The target is a cold-shock protein from Enterococcus.

Target sequence: MEGTVKSFNEKGGYGFLVNDHKQDMFVYQEDIVLPLDKVLLVGQRVSYEVVTNQKGQQKAIHVKVIN

Starting nanobody, numbered sequentially along the chain: EVQLLESGGGEVQPGGSLRLSCAASGFTISDYVLSWYRQAPGKQREWVSTISRKGDTAYAESVKGRFTISRDNAKNTLYLQMSSLRAEDTAVYYCAAREYRRIFGGGRPRRGKIYWGQGTLVTVKP

In silico complex, binder last:
């Protein structure tokens, strides 16, 4: 899936993506694969996968910046 | 103390392959996010690849399909397999590590400082 970074809380270690269908997706920093000195910036395009935990909660994983 | 030691650099012909190693001591690499960077003469250091704590990988566009980052947690060692090498890959290659862990009780993740190796030179002959 592809989406756009909607927000990222660097101090909290989490953020939200929005896909091309306007659906929000939660992301933890640990599930983002970036250079060590970078964080997600609002407006960046990303690729990701969606996973669901045992409680039915969804998050993005394998999050990578694309161009 | 935390130490990273790169090895495996050398001279290679265009189209050749090398495997770089980065031996870690003073920490367990599976607790860290690990990266390779490189710096060519007269240029800024550039990112090459990252492997997350969960084993997820990402690559700079210039090396995709040619380089593979991996790790061996039992040997506490990070690797970079380089193939289809080109003259523009000539650089000093550095491994780097940053601690990432979630604070006990579900608190904010703690980002540590970045530890750097001393580098290993890769020269792709013209």

All structures and effects on binding described here are computed predictions, not measurements.

Round 1 makes S52N in the binder's CDR2, and the variant is predicted to bind better. Ser52 only grazes target Val33, whereas Asn52 hydrogen bonds to the backbone of target Glu30 and Ile32. The longer amide side chain probably reaches main-chain groups that serine cannot, outweighing the loss of a salt bridge between binder Arg53 and target Glu30. This variant becomes the template, the best design so far, on which further mutations are made.

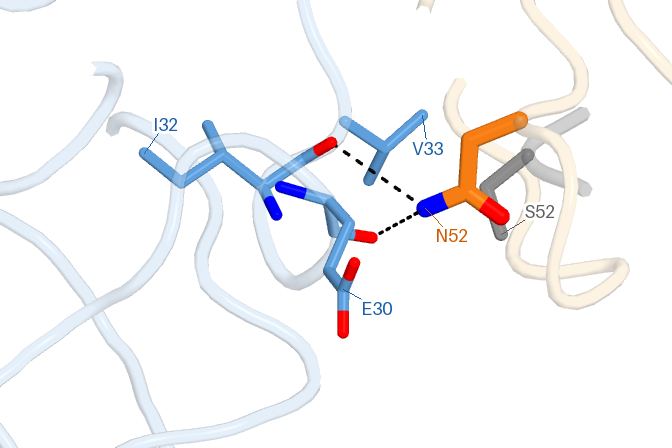
S52N beside target Glu30, Ile32 and Val33, with the old side chain in gray, the new one in orange and target residues in blue. Here and below, any dashes link polar atoms that lie close in one sampled model; only those that persist from model to model count as bonds in the text.

Round 2 tries T50Q, also in CDR2, and predicted binding is much weaker. In the template, Thr50 lies against target Val33 and Leu34 and hydrogen bonds to the Leu34 backbone. Threonine offers a methyl group and a hydroxyl close to its own main chain, a compact arrangement that glutamine is unlikely to reproduce. The variant cannot be placed reliably on the target, so its contacts are unknown, and Thr50 stays.

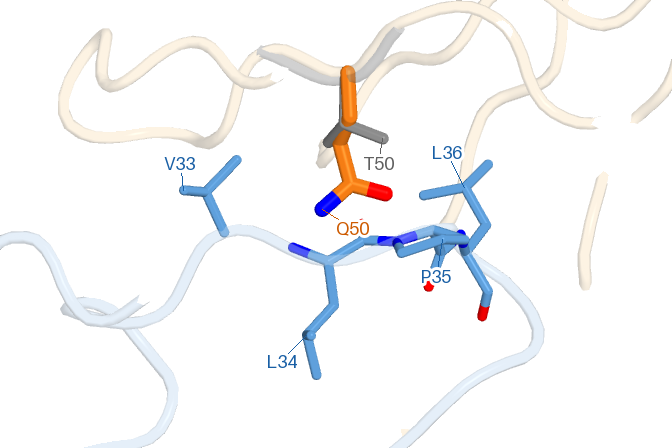
T50Q superimposed on the template's pose, with target Val33, Leu34, Pro35 and Leu36.

In round 3, the CDR3 mutation R98T is strongly disfavored by the calculation. Binder Arg98 rests against target Leu36 and hydrogen bonds to its backbone. No dependable complex emerges for the variant, but threonine is presumably too short to stand in for arginine's long hydrocarbon stem and hydrogen-bonding tip. The template is unchanged.

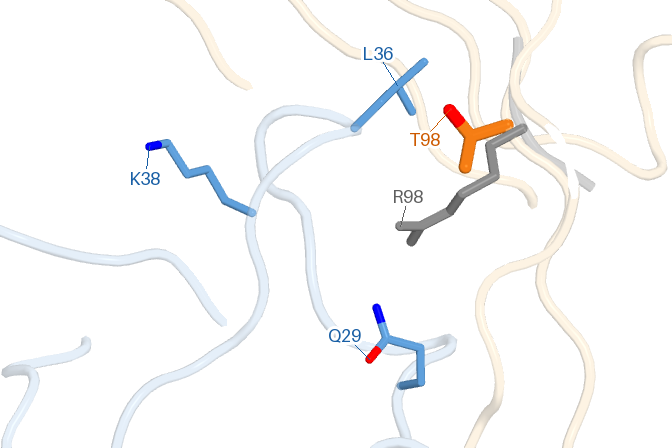
R98T overlaid on the template's pose near target Gln29, Leu36 and Lys38.

Round 4 combines a CDR2 and a CDR3 mutation, D56N/R98L, and the modelled interaction gets far weaker. Binder Asp56 touches target Val33 and His62 and hydrogen bonds to the histidine. Asparagine keeps roughly that shape without the charge, while leucine at 98 has no side-chain donor for the backbone of target Leu36. The loss of Arg98 could be enough, given round 3, but the variant's placement is uncertain and the two effects cannot be separated. Neither mutation is kept.

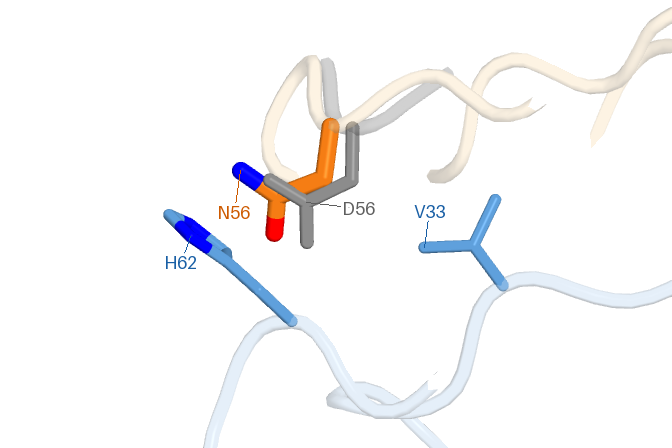
D56N with target Val33 and His62.

Round 5 introduces S35W/R98Y, which is predicted to bind much worse. Binder Ser35, in CDR1, and Arg98 both contact target Leu36 in the template. Two bulky aromatic rings may leave that leucine no room, although there is no trustworthy model of the complex to confirm this or to divide the blame. The pair is discarded.

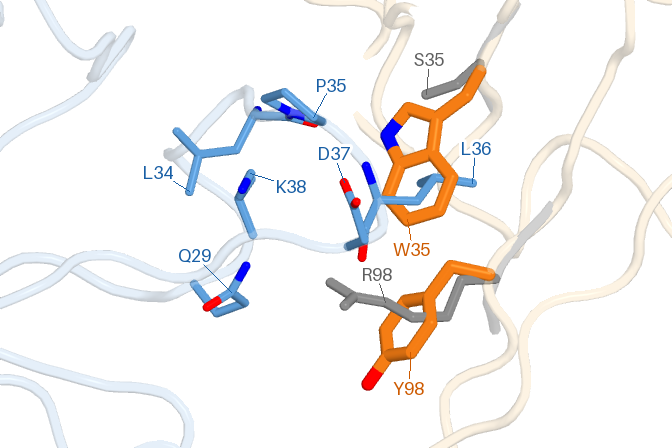
S35W/R98Y set onto the template's pose, with target Gln29, Leu34, Pro35, Leu36, Asp37 and Lys38.

Round 6 tests T50K, and the calculation strongly disfavors it. Lysine removes the threonine that fits against target Val33 and Leu34, and brings a long, charged chain to a largely nonpolar spot. The variant finds no well-defined binding position. Since neutral glutamine also fares badly here, excess length or loss of the hydrogen bond to the Leu34 backbone is a likelier shared cause than charge. Thr50 remains.

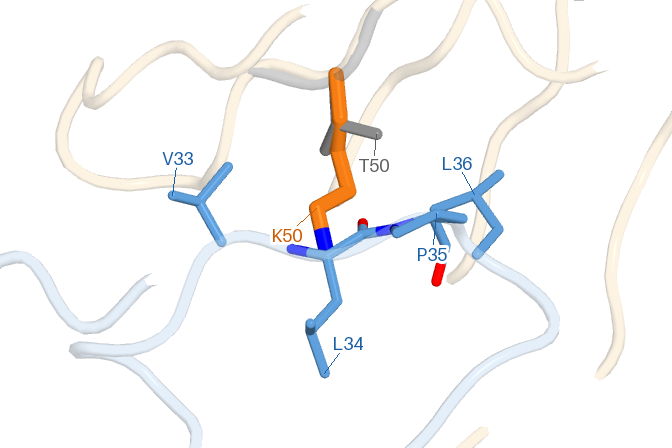
T50K placed on the template's pose beside target Val33, Leu34, Pro35 and Leu36.

With S35V/K54Q in round 7, predicted binding is far weaker. Valine puts a branched side chain where binder Ser35 meets target Leu36. Glutamine removes the charge of Lys54 in CDR2, which forms salt bridges with target Glu30 and Asp31 despite lying near target Lys59. Crowding, lost attraction or both could be responsible, and the modelled complex is too uncertain to decide. Both mutations are dropped.

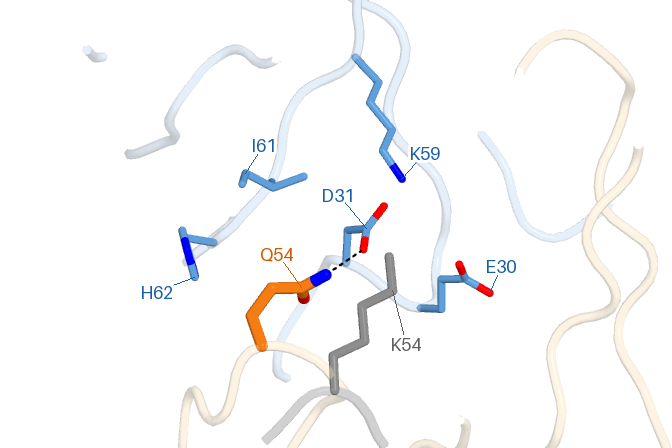
K54Q among target Glu30, Asp31, Lys59, Ile61 and His62.

Round 8 makes T57V in CDR2, and predicted binding is about the same. Binder residue 57 hydrogen bonds to target Lys64 through its backbone, and the similarly shaped valine preserves that bond, which probably explains the tolerance. Elsewhere, binder Tyr100 loses contact with target Gln29 and binder Arg102 loses a salt bridge to target Glu30, at no evident cost. With no clear gain, the template keeps Thr57.

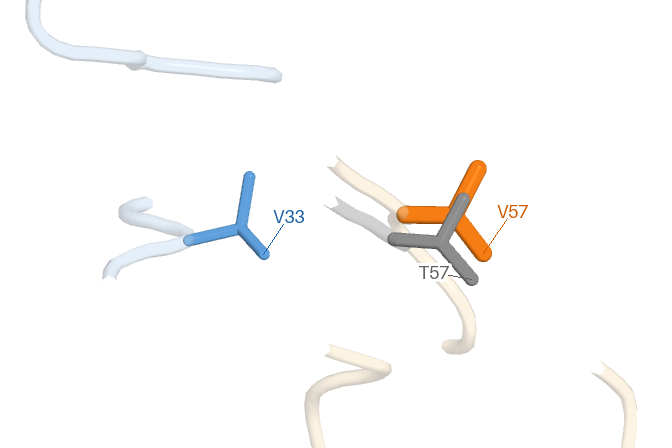
T57V next to target Val33.

Round 9 tries D56N/R98S, and the variant is predicted to bind far worse. Asparagine again neutralizes the partner of target His62, and serine probably falls well short of arginine's reach to target Leu36. No reliable arrangement of the two proteins results, and the pair is set aside. Every variant lacking Arg98 has fared badly, whereas the effect of D56N alone is unknown.

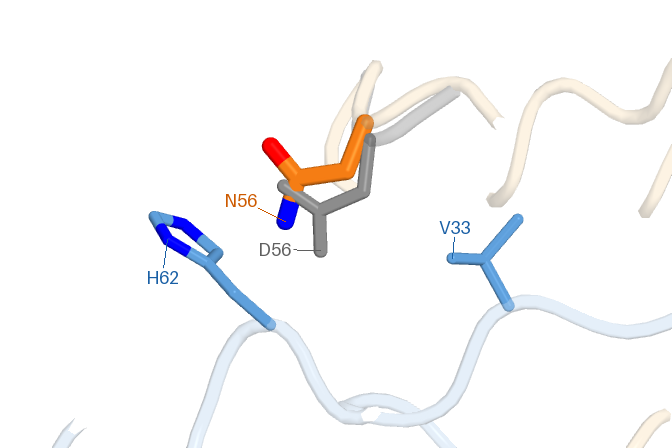
D56N superimposed on the template's pose, with target Val33 and His62.

In round 10, S35D makes the modelled interaction much weaker. Here the serine that contacts target Leu36 is changed on its own. The variant's contacts cannot be read with confidence, but burying a carboxylate against leucine is generally costly, and nearby target Asp37 may add repulsion. Together with the tryptophan and valine variants, this suggests a need for a small, neutral residue, and Ser35 is retained.

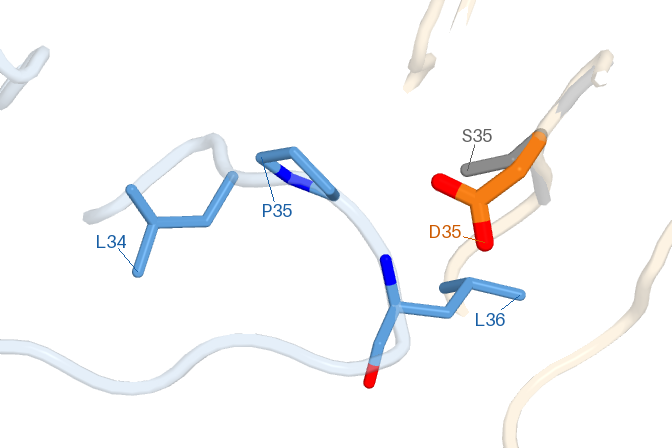
S35D overlaid on the template's pose near target Leu34, Pro35 and Leu36.

Round 11 changes two CDR3 residues with F104G/G107T, and the calculation favors the result. Binder residue 104 has no persistent target contact before or after, and the faint touch of Gly107 on target Gly13 disappears with threonine. The gains lie elsewhere: binder Arg108 now rests on and hydrogen bonds to target Tyr28, and it replaces binder Arg102 as a salt-bridge partner of target Glu30. The mutations may act by reshaping the loop, though neither can be credited alone. Both enter the template.

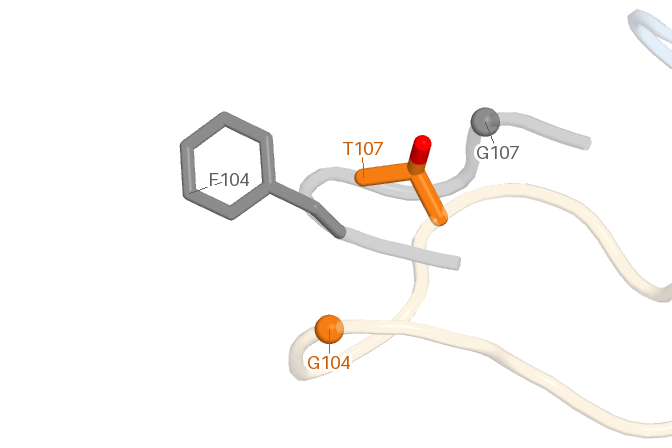
F104G/G107T in the binder, with no target residue near enough to be drawn.

Round 12 makes P109Y in CDR3, and predicted binding is stronger. Pro109 only brushes target Glu30. Tyr109 lies against target Gly13, Gln29 and Glu30, and its backbone hydrogen bonds to that of target Lys11. Replacing proline frees the main chain and supplies an amide hydrogen, while the ring offers a broad packing surface, and both plausibly help. Binder Arg108 gives up its contacts with target Tyr28 and Glu30, but binder Arg102 regains the Glu30 salt bridge and hydrogen bonds to the backbone of target Gly12 and Gly13. P109Y is carried forward.

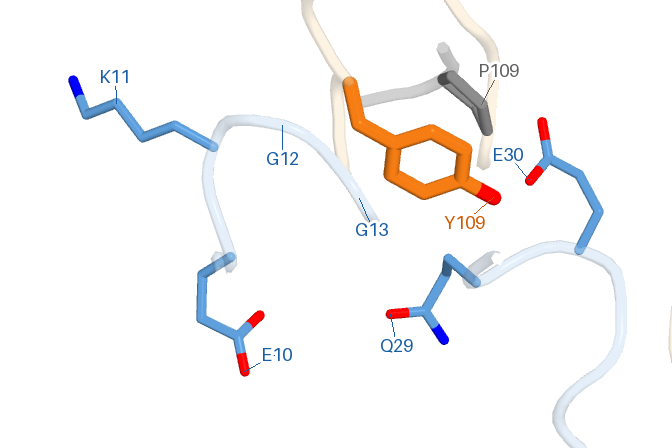
P109Y with target Glu10, Lys11, Gly12, Gly13, Gln29 and Glu30.

In round 13, the CDR3 variant Y100L is predicted to bind worse. Tyr100 sits against target Gln29, whereas Leu100 contacts Glu30 instead, and binder Arg102 loses its hydrogen bonds to target Gly12 and Gly13. New contacts from binder Ile103, Arg108 and Arg111 to target Gly12, Tyr28 and Leu36, respectively, do not appear to compensate. The flat ring may help hold CDR3 in a favorable shape, and the template keeps it.

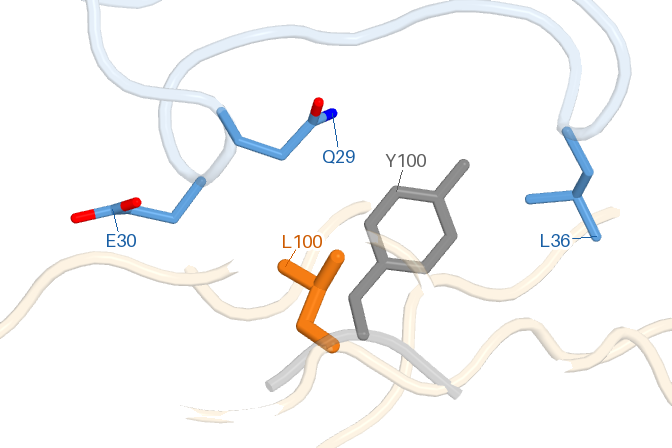
Y100L beside target Gln29, Glu30 and Leu36.

Round 14 tests S35D/R111K, which is heavily disfavored by the calculation. In the template, Arg111 of CDR3 forms a salt bridge with target Glu10 and hydrogen bonds to the Glu10 backbone and to target Gln29. Lysine keeps the charge but lacks the branched tip suited to such a network. The variant has no credible binding geometry, yet S35D, next to target Leu36, was already very damaging alone, so little can be concluded about R111K. Neither is adopted.

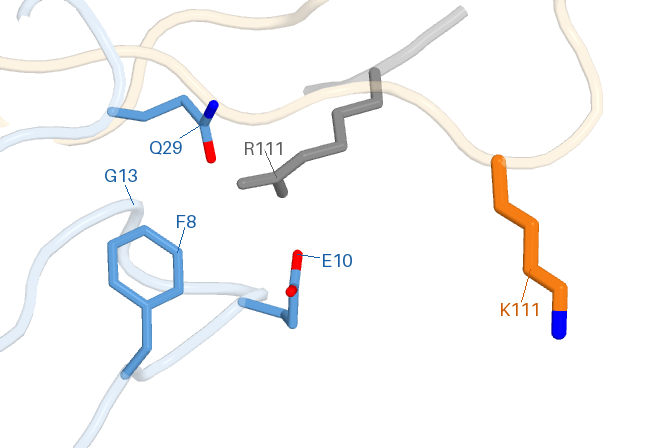
R111K set onto the template's pose, with target Phe8, Glu10, Gly13 and Gln29.

Round 15 makes A96G at the base of CDR3 and leaves the modelled interaction essentially unchanged. Alanine and glycine each make only glancing contact with target Leu36, so the methyl group seems to contribute little. Binder Arg98 stops packing against that leucine but keeps its hydrogen bond to the backbone. The template retains Ala96.

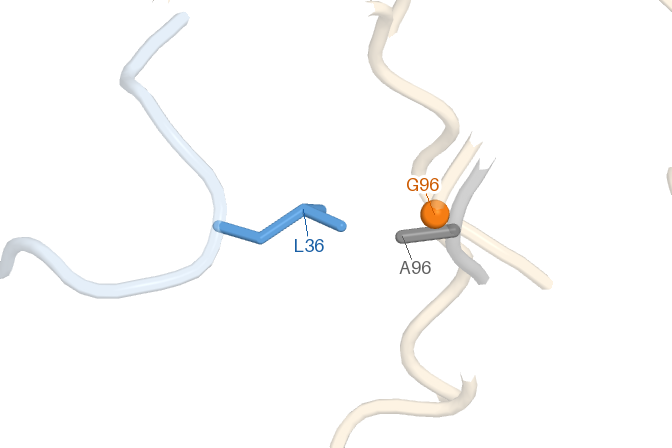
A96G near target Leu36.

Round 16 introduces K54N/I114M, and predicted binding is weaker. Binder Lys54 forms a salt bridge with target Asp31, while the shorter, neutral Asn54 hardly reaches Glu30 or Asp31. In CDR3, Met114 contacts target Leu36 and Asp37 as Ile114 does. Binder Arg111 also loses its packing against target Glu10, although binder Asp56 no longer sits near the like charge of target Asp31. The missing salt bridge is a plausible cause, but neither mutation is tested alone, and both are rejected.

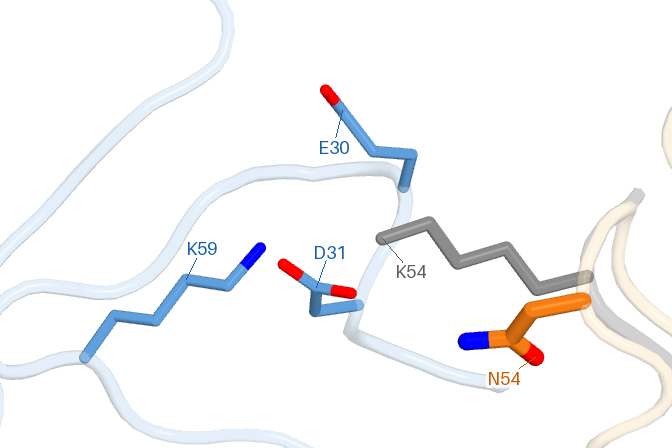
K54N with target Glu30, Asp31 and Lys59.

The best design overall is the template from round 12, which carries S52N/F104G/G107T/P109Y and is predicted to bind far better than the starting nanobody.

Final sequence: EVQLLESGGGEVQPGGSLRLSCAASGFTISDYVLSWYRQAPGKQREWVSTINRKGDTAYAESVKGRFTISRDNAKNTLYLQMSSLRAEDTAVYYCAAREYRRIGGGTRYRRGKIYWGQGTLVTVKP

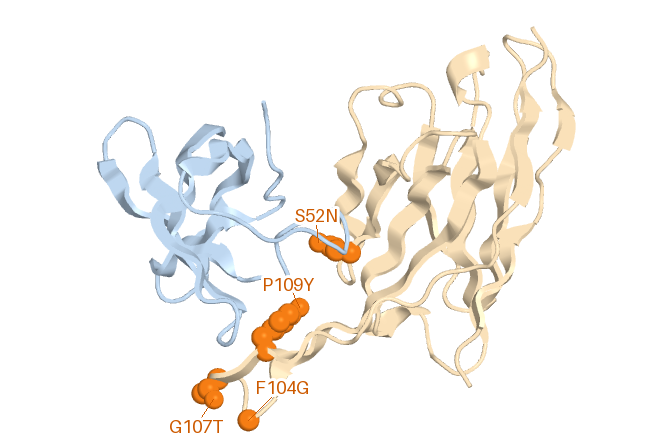
The whole final complex, with the target in pale blue, the binder in pale orange and the side chains that differ from the start as orange spheres.

Against this target, the predictions favor a binder that surrounds target Leu36 and hydrogen bonds to the exposed backbone of its loop. On the binder, that means small, neutral Ser35, compact Thr50, an amide at Asn52 and the long reach of Arg98. Framework Tyr37 and Trp47 also contact this loop, though neither is varied.

Around that core, the calculation favors tyrosines at binder positions 100 and 109, near target Gln29, and the pairing of Gly104 with Thr107. Binder Lys54, Arg102 and Arg111 complement target Asp31, Glu30 and Glu10, respectively, although their separate contributions are not isolated. Binder positions 57 and 96 tolerate the conservative changes tried. The predictions argue against longer side chains at 50, an acid or probably added bulk at 35, leucine at 100, and replacing Arg98.